User: The target is the glyoxalase/fosfomycin resistance/dioxygenase domain-containing protein from Treponema socranskii.

Target sequence: MVFDHVCLQVSDILWCIQLFSDVFGMKISKHSGDLSHPSQVWLDAVLQLNEVKNATDNGTGIFGHLACCVPDTDAIIKKLYAYGGKSLPQGINWVQLPNGIILEILQQE

Starting minibinder: SMTAEEEIRRLRREYKTAMVILILELLYALGQVRREAKSKEDAARLSAAVYARFAPLFFKRRDRYERELARLRRKRRRERRRQ

Predicted structure:
Amino acid sequence: MVFDHVCLQVSDILWCIQLFSDVFGMKISKHSGDLSHPSQVWLDAVLQLNEVKNATDNGTGIFGHLACCVPDTDAIIKKLYAYGGKSLPQGINWVQLPNGIILEILQQE
Amino acid sequence: SMTAEEEIRRLRREYKTAMVILILELLYALGQVRREAKSKEDAARLSAAVYARFAPLFFKRRDRYERELARLRRKRRRERRRQ
């Protein structure tokens, strides 16, 4: 299993873009909405930032989801359901674990 | 033996995984600051220390990736000329 990207839900996307670009040298690789104030950006194709109006600390911080590439998506999704995972409206490859962790399961090429 | 194209795909997967792990470690460290800070000034000081600790790790991984990618792109050009 390899990781593809991590998603963060943030209340101030412009501040986060500035932090990751100025301090960590990451660059916008993709955006949604107006570039002067996007609703979503990707940094170096590995960090997805989604702006949410009321980002709250629910004990996991600003974590959104983790995307994993696996050899057999159907097998992994079935195992996640056996561990108490539940489907999400985003699609069949999206699973929320009982502890709140959200996973996006992608086919490894 | 692997072609340069296959090696580039593997290099990108490894790089993405390493960067995700660094981001998760950074988030964990910043979460610890949030739980332990006594004031806004304390939080700012502790966060700055976290940034200083992690920034060189990000640059080191990117520099390594860029060097290896450049090497593999030269190998791919040589392989394409032989075909």

All structures and effects on binding here are computational predictions, not measurements.

Binder Thr17 hydrogen-bonds to the backbone of target Phe3 and rests against that residue. Suppose Thr17Val were present. Would this be a poorer binder?

Advisor: Yes, it is predicted to be poorer. Val17 only grazes target Val2 and Phe3, though contacts appear elsewhere. Valine has threonine's shape without its hydroxyl, so the missing hydrogen bond is the likely cost.

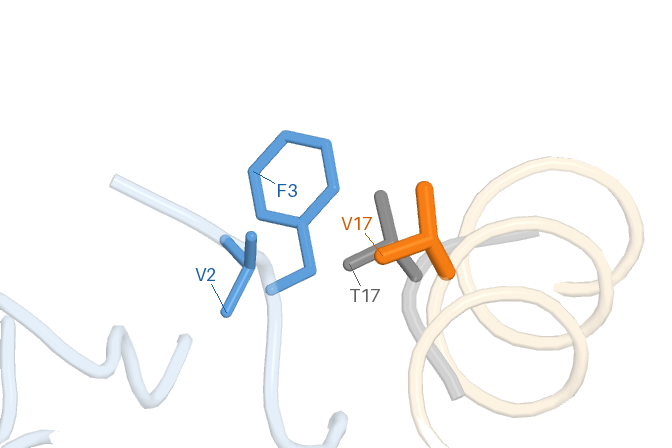
Thr17Val beside target Val2 and Phe3, with the old side chain gray, the new one orange and target residues blue. The close-ups each come from a single predicted structure, whose polar contacts are dashed; some don't hold up in repeat predictions, and the text doesn't count them.

User: Binder Ile23 sits against target Val6 and Leu47. Is Ile23Arg a downgrade from the running best?

Advisor: Yes, a large predicted downgrade. The binder no longer has a reliable placement, probably because a long, charged side chain suits this hydrophobic patch poorly.

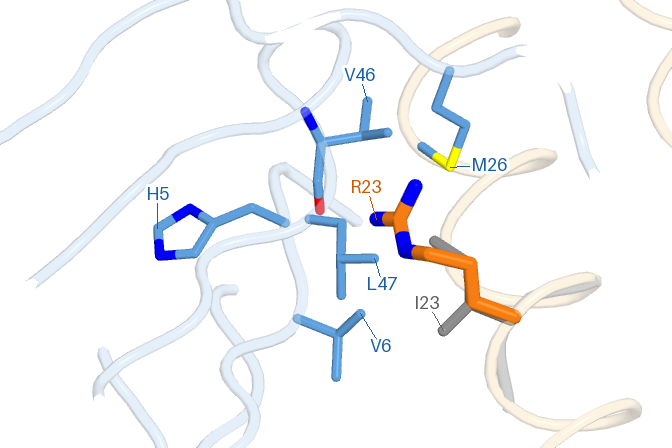
Ile23Arg laid onto the earlier pose, with target Val6 and Leu47.

User: Binder Leu26 leans on target Phe24. Should I expect Leu26Tyr to boost binding?

Advisor: No, expect a steep decline, with the binding position left uncertain. Tyrosine's ring and hydroxyl may be too bulky and polar for this spot.

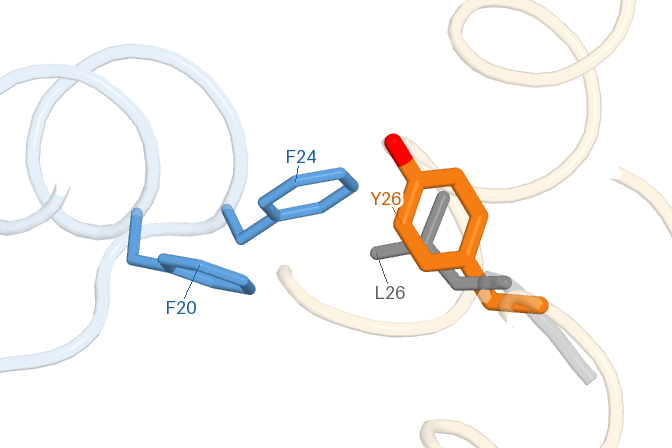
Leu26Tyr with target Phe20 and Phe24.

User: Those same binder residues, Ile23 and Leu26, cover target Val6, Leu47 and Phe24. Is Ile23Val with Leu26Ile bad news for binding?

Advisor: Yes, the prediction is bad news, and no dependable pose emerges. Both side chains stay hydrophobic, suggesting that size and branching also matter, but neither substitution can be blamed individually.

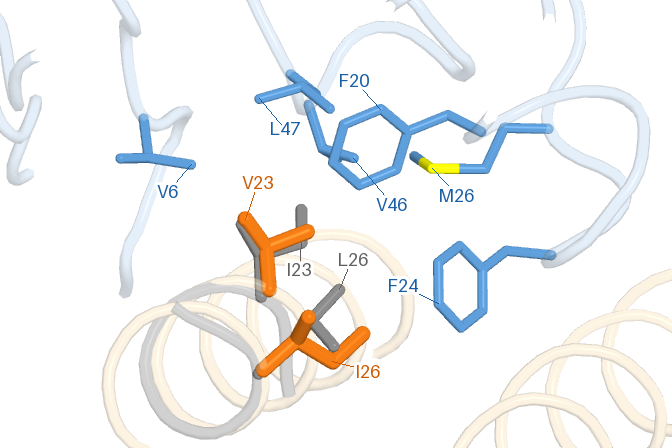
Ile23Val and Leu26Ile with target Val6, Phe24 and Leu47.

User: Binder Leu24 skims target Val6, Phe63 and Leu66, while binder Arg34 forms a salt bridge with target Asp57. Does Leu24Ile with Arg34Trp weaken or strengthen the grip?

Advisor: Neither, the modelled grip is essentially unchanged. Ile24 brushes target Leu66, and Trp34 lies against target Asp57 and Asn58, hydrogen-bonding to the latter's backbone. The salt bridge seems replaceable.

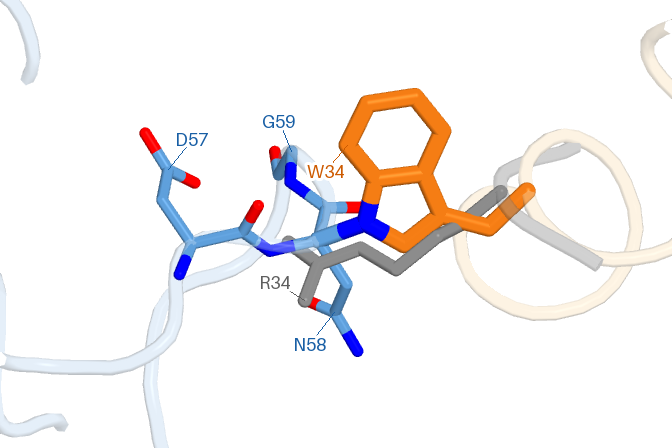
Arg34Trp with target Asp57 and Asn58.

User: Binder Glu7 has no steady target contact, and binder Phe59 rests on target Phe24 and Gly25. Does the Glu7Gln, Phe59His mutant bind less or more avidly than the running best?

Advisor: More avidly, by prediction, so it becomes the running best. His59 stays against target Phe24 and adds a hydrogen bond to the backbone of target Val23, while Gln7 makes no lasting contact. Elsewhere, binder Tyr15 gains a hydrogen bond to target Asp44, and binder Met19 and Arg62 reach target Met26. A ring that both packs and hydrogen-bonds is a plausible explanation, but removing Glu7's charge could also contribute.

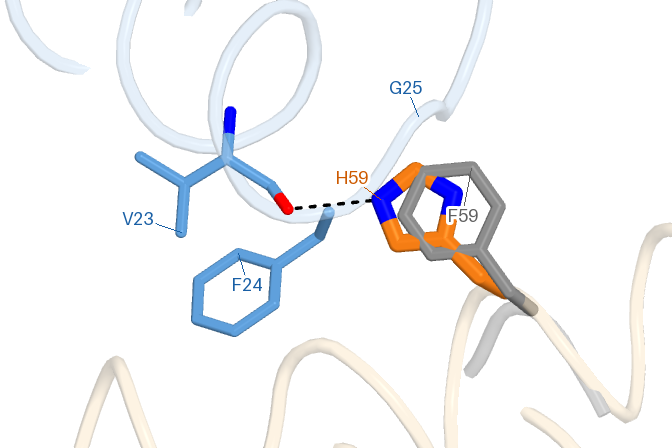
Phe59His with target Val23, Phe24 and Gly25.

User: Binder Ile23 touches target Val6 and Leu47, and binder Leu27 touches target Leu8. Suppose Ile23Gln and Leu27Asp were present. Would this be a poorer binder?

Advisor: Yes, far poorer in the prediction, with no trustworthy placement. Together they probably force polar groups against a surface that cannot replace their hydrogen bonds to water.

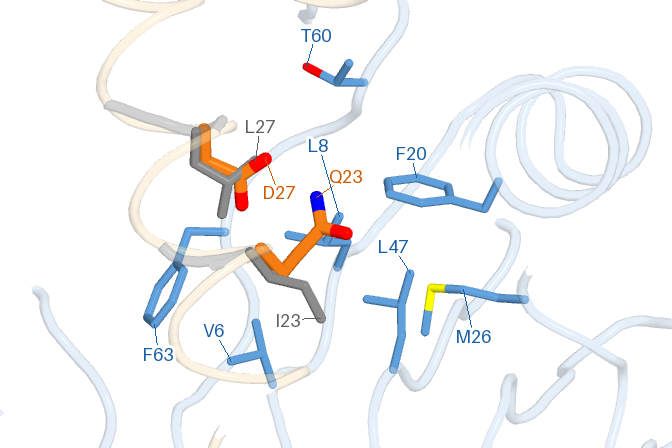
Ile23Gln and Leu27Asp laid onto the earlier pose, with target Val6, Leu8 and Leu47.

User: Binder Arg34 now only grazes target Asn58, and binder Tyr51, on the second helix, covers target Leu19 and Phe24. Is Arg34Lys with Tyr51Asp a downgrade?

Advisor: Yes, a predicted downgrade. Lys34 finds no steady partner, and Asp51 keeps target Phe24 but loses Leu19. A short, charged side chain is probably poor cover for these hydrophobic residues, though this pair alone cannot establish that.

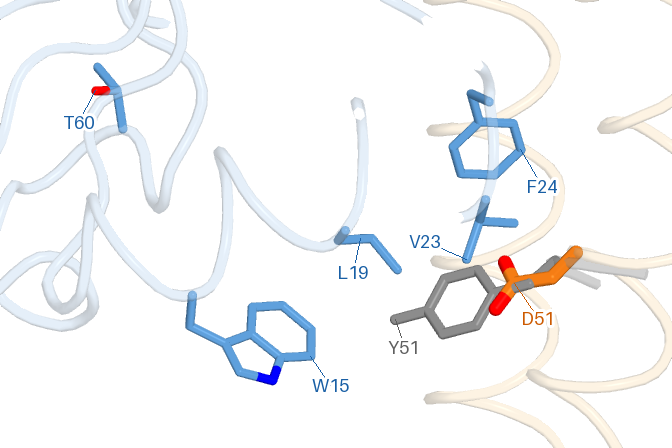
Tyr51Asp with target Leu19 and Phe24.

User: Binder Arg62 forms a salt bridge with target Asp44, hydrogen-bonds to the backbone of target Gly25 and lies against target Met26. Should I expect Arg62Ser to boost binding?

Advisor: No, expect a decline. Ser62 scarcely reaches target Asp44, and binder Lys16 loses contact with target Ala45. Serine apparently lacks the length and charge to tie this site together.

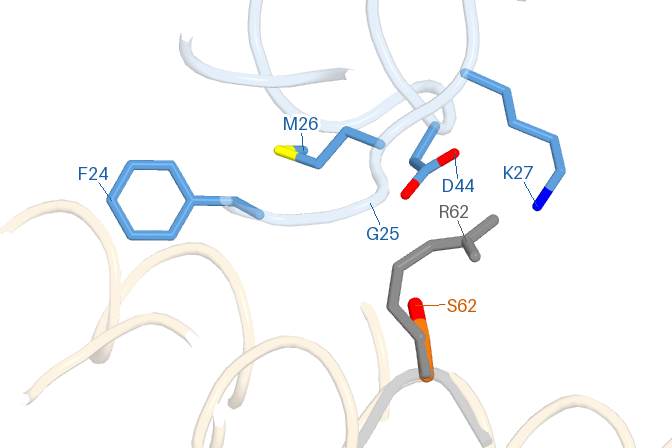
Arg62Ser with target Gly25, Met26 and Asp44.

User: Binder Ser39 lies in a loop, with no steady target contact. Is Ser39Gly bad news for binding?

Advisor: No, it is predicted to be neither good nor bad. Gly39 also stays clear of the target, which probably explains why.

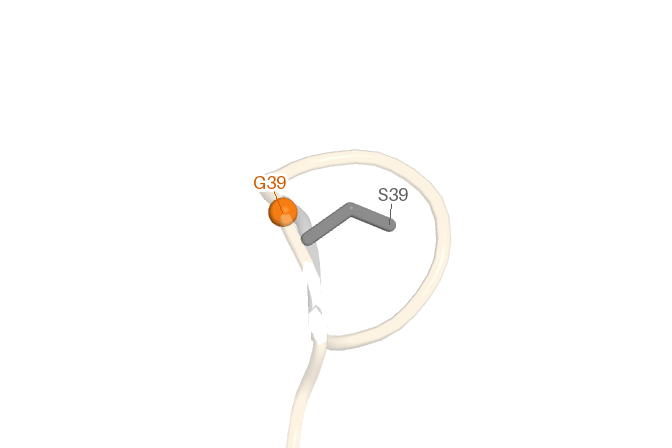
Ser39Gly, with no target residue close enough to draw.

User: Binder Arg34 still just brushes target Asn58. Does Arg34Lys alone weaken or strengthen the grip?

Advisor: Neither, the computed grip is about the same. Lys34 settles against target Asp57 and Asn58. This points to Tyr51Asp as the cause of the earlier pair's decline.

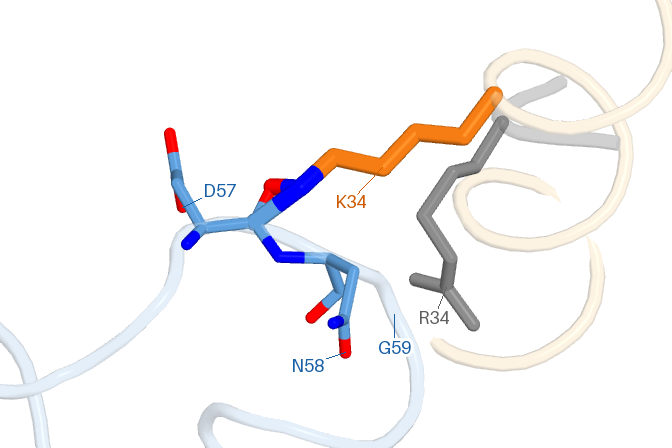
Arg34Lys with target Asp57 and Asn58.

User: Binder Ile23 contacts target Val6 and Leu47. Does the Ile23Leu mutant bind less or more avidly?

Advisor: About equally avidly, as modelled, so Ile23 stays. Leu23 keeps target Leu47 and trades Val6 for Phe20. The patch seems to accept a different shape when size and hydrophobicity are preserved.

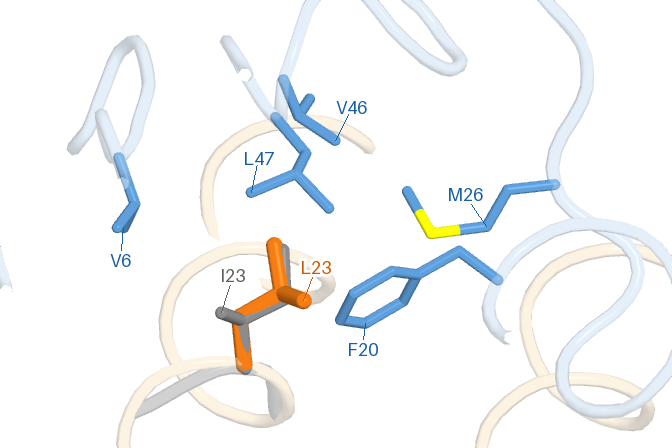
Ile23Leu with target Val6, Phe20 and Leu47.

User: In the running best, binder Thr17 hydrogen-bonds to the backbone of target Phe3. Suppose Thr17His were present. Would this be a poorer binder?

Advisor: No, it is predicted to be better and becomes the running best. His17 keeps that hydrogen bond and also nestles against target Val2 and Phe3. Its ring likely supplies extra packing surface while retaining a polar group for the backbone.

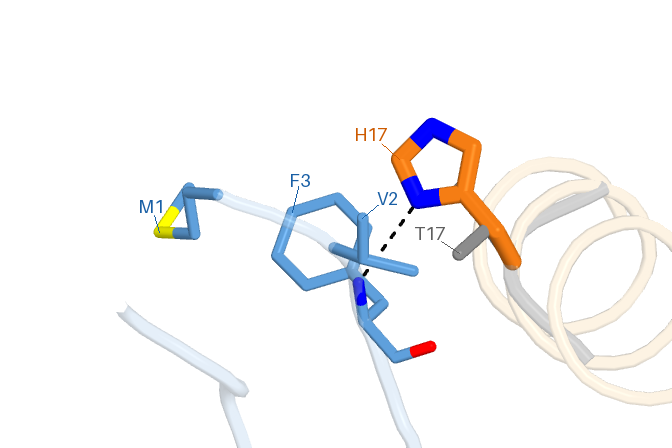
Thr17His with target Met1, Val2 and Phe3.

User: Given that binder His17 both packs there and hydrogen-bonds to target Phe3, is His17Val a downgrade?

Advisor: Yes, a large computed downgrade. Val17 hardly meets target Val2 and Phe3, and binder Lys16 packs less against target Asp4. Contacts gained elsewhere do not compensate, probably because both the ring's packing and its hydrogen bond are gone.

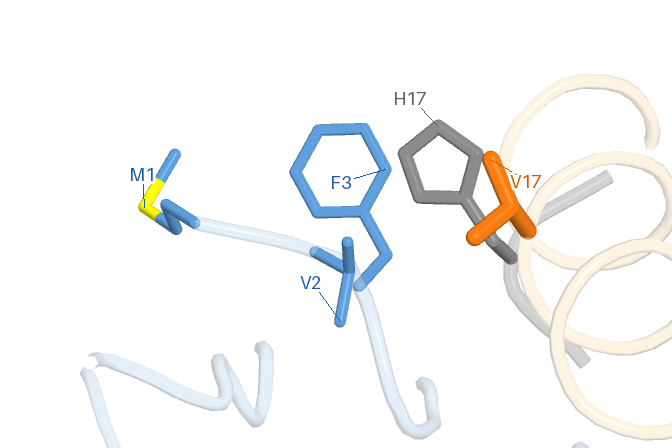
His17Val with target Met1, Val2 and Phe3.

User: Binder Val20 fits against target Phe3 and His5. Should I expect Val20Leu to boost binding?

Advisor: No, expect a sharp decline, with no convincing pose. The helix may lie too close to the target's strand here to admit a longer side chain.

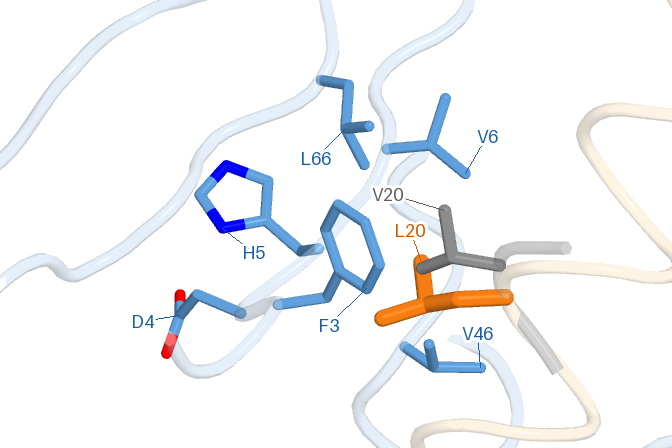
Val20Leu with target Phe3, His5 and Val6.

User: Binder Leu30 rests on target Thr60, and binder Arg62 engages target Gly25, Met26 and Asp44. Is Leu30Pro with Arg62Tyr bad news?

Advisor: Yes, very bad news for predicted binding. Pro30 loses steady contact, and Tyr62 only skims target Lys27 and Asp44. Binder Tyr15, Met19 and His59 also lose packing. Proline may distort the first helix, and tyrosine cannot form the salt bridge, but their shares cannot be separated.

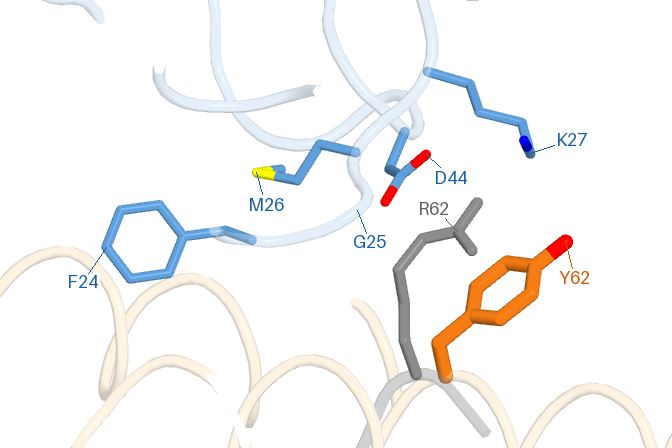
Arg62Tyr with target Gly25, Lys27 and Asp44.

User: Binder Lys16 forms a salt bridge with target Asp4 and touches target Ala45 and Val46, while binder Leu27 meets target Leu8. Does Lys16Arg with Leu27Asp weaken or strengthen the grip?

Advisor: It weakens the predicted grip. Arg16 keeps the salt bridge and target Val46 but loses Ala45. Asp27 leaves target Leu8 and merely grazes target Gly61 and Ile62. Losing that hydrophobic contact is the likelier cause, although neither substitution appears alone.

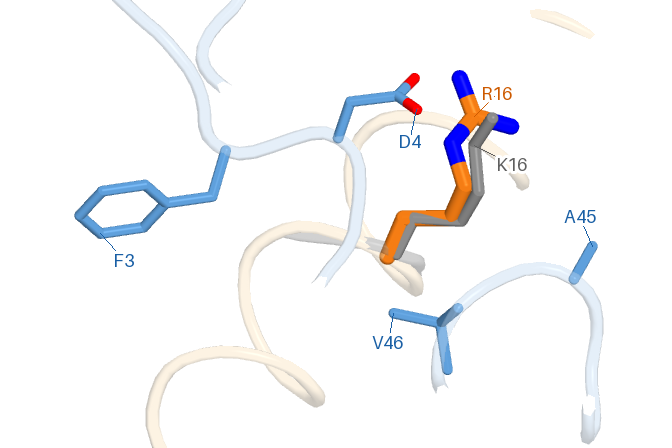
Lys16Arg with target Asp4, Ala45 and Val46.

User: Binder His17 holds target Val2 and Phe3, and binder Arg34 now hydrogen-bonds to target Thr60. Does the His17Ile, Arg34Tyr mutant bind less or more avidly?

Advisor: Much less avidly, by prediction. Ile17 retains only target Val2, and Tyr34 lies against target Asn58. Both hydrogen bonds disappear. The valine results make position 17 the main suspect, though Tyr34 may contribute.

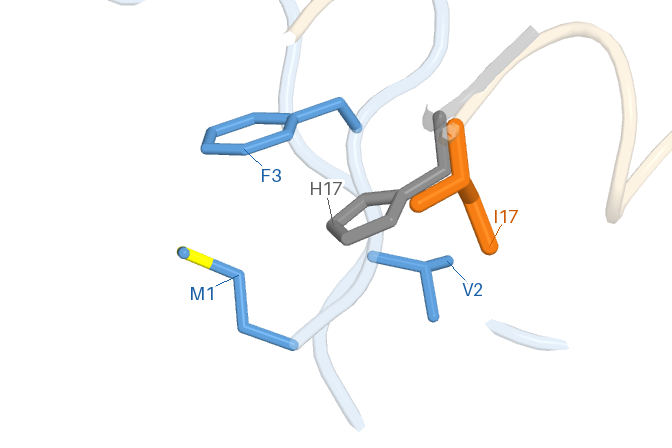
His17Ile with target Met1, Val2 and Phe3.

User: Binder Arg34 keeps its hydrogen bond to target Thr60 in the running best. Suppose Arg34His were present. Would this be a poorer binder?

Advisor: No, it is predicted to be about as good, so Arg34 stays. His34 rests against target Asn58 instead, suggesting that the Thr60 bond is dispensable.

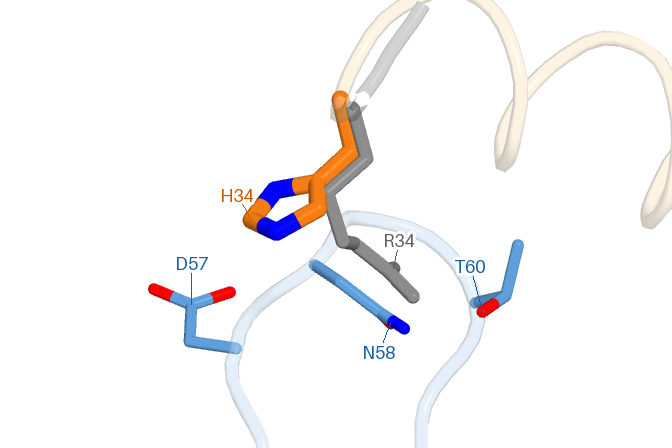
Arg34His with target Asp57, Asn58 and Thr60.

User: Which design is best overall, and what does this target want?

Advisor: The best carries Glu7Gln, Thr17His and Phe59His. It has a confidently modelled interface and is predicted to bind far better than the start.

Final sequence: SMTAEEQIRRLRREYKHAMVILILELLYALGQVRREAKSKEDAARLSAAVYARFAPLFHKRRDRYERELARLRRKRRRERRRQ

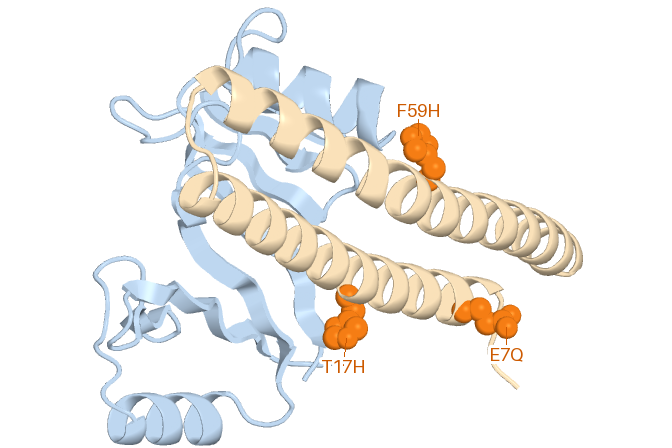
The final complex, with the target pale blue, the binder pale orange and side chains that differ from the start as orange spheres.

The predictions favor a closely fitted hydrophobic face on the binder's first helix: a small valine at 20 against target Phe3 and His5, isoleucine or leucine at 23 against target Leu47, leucine at 26 against target Phe20 and Phe24, and probably leucine at 27 against target Leu8. On the second helix, binder Tyr51, Ala55 and Phe58 help cover target Phe24.

Around that face, they favor side chains that combine packing with polar bonds: histidine at binder position 17 for the backbone of target Phe3, probably histidine at 59 for the backbone of target Val23, and arginine at 62 for target Gly25 and Asp44. Binder Lys16 pairs with target Asp4, though its importance is not isolated. Binder positions 34 and 39 tolerate change but offer no predicted gain.

The predictions argue against charged or polar groups on the hydrophobic face, extra bulk at binder positions 20 and 26, purely hydrophobic side chains at 17, a short residue at 62 and, more tentatively, proline within the first helix.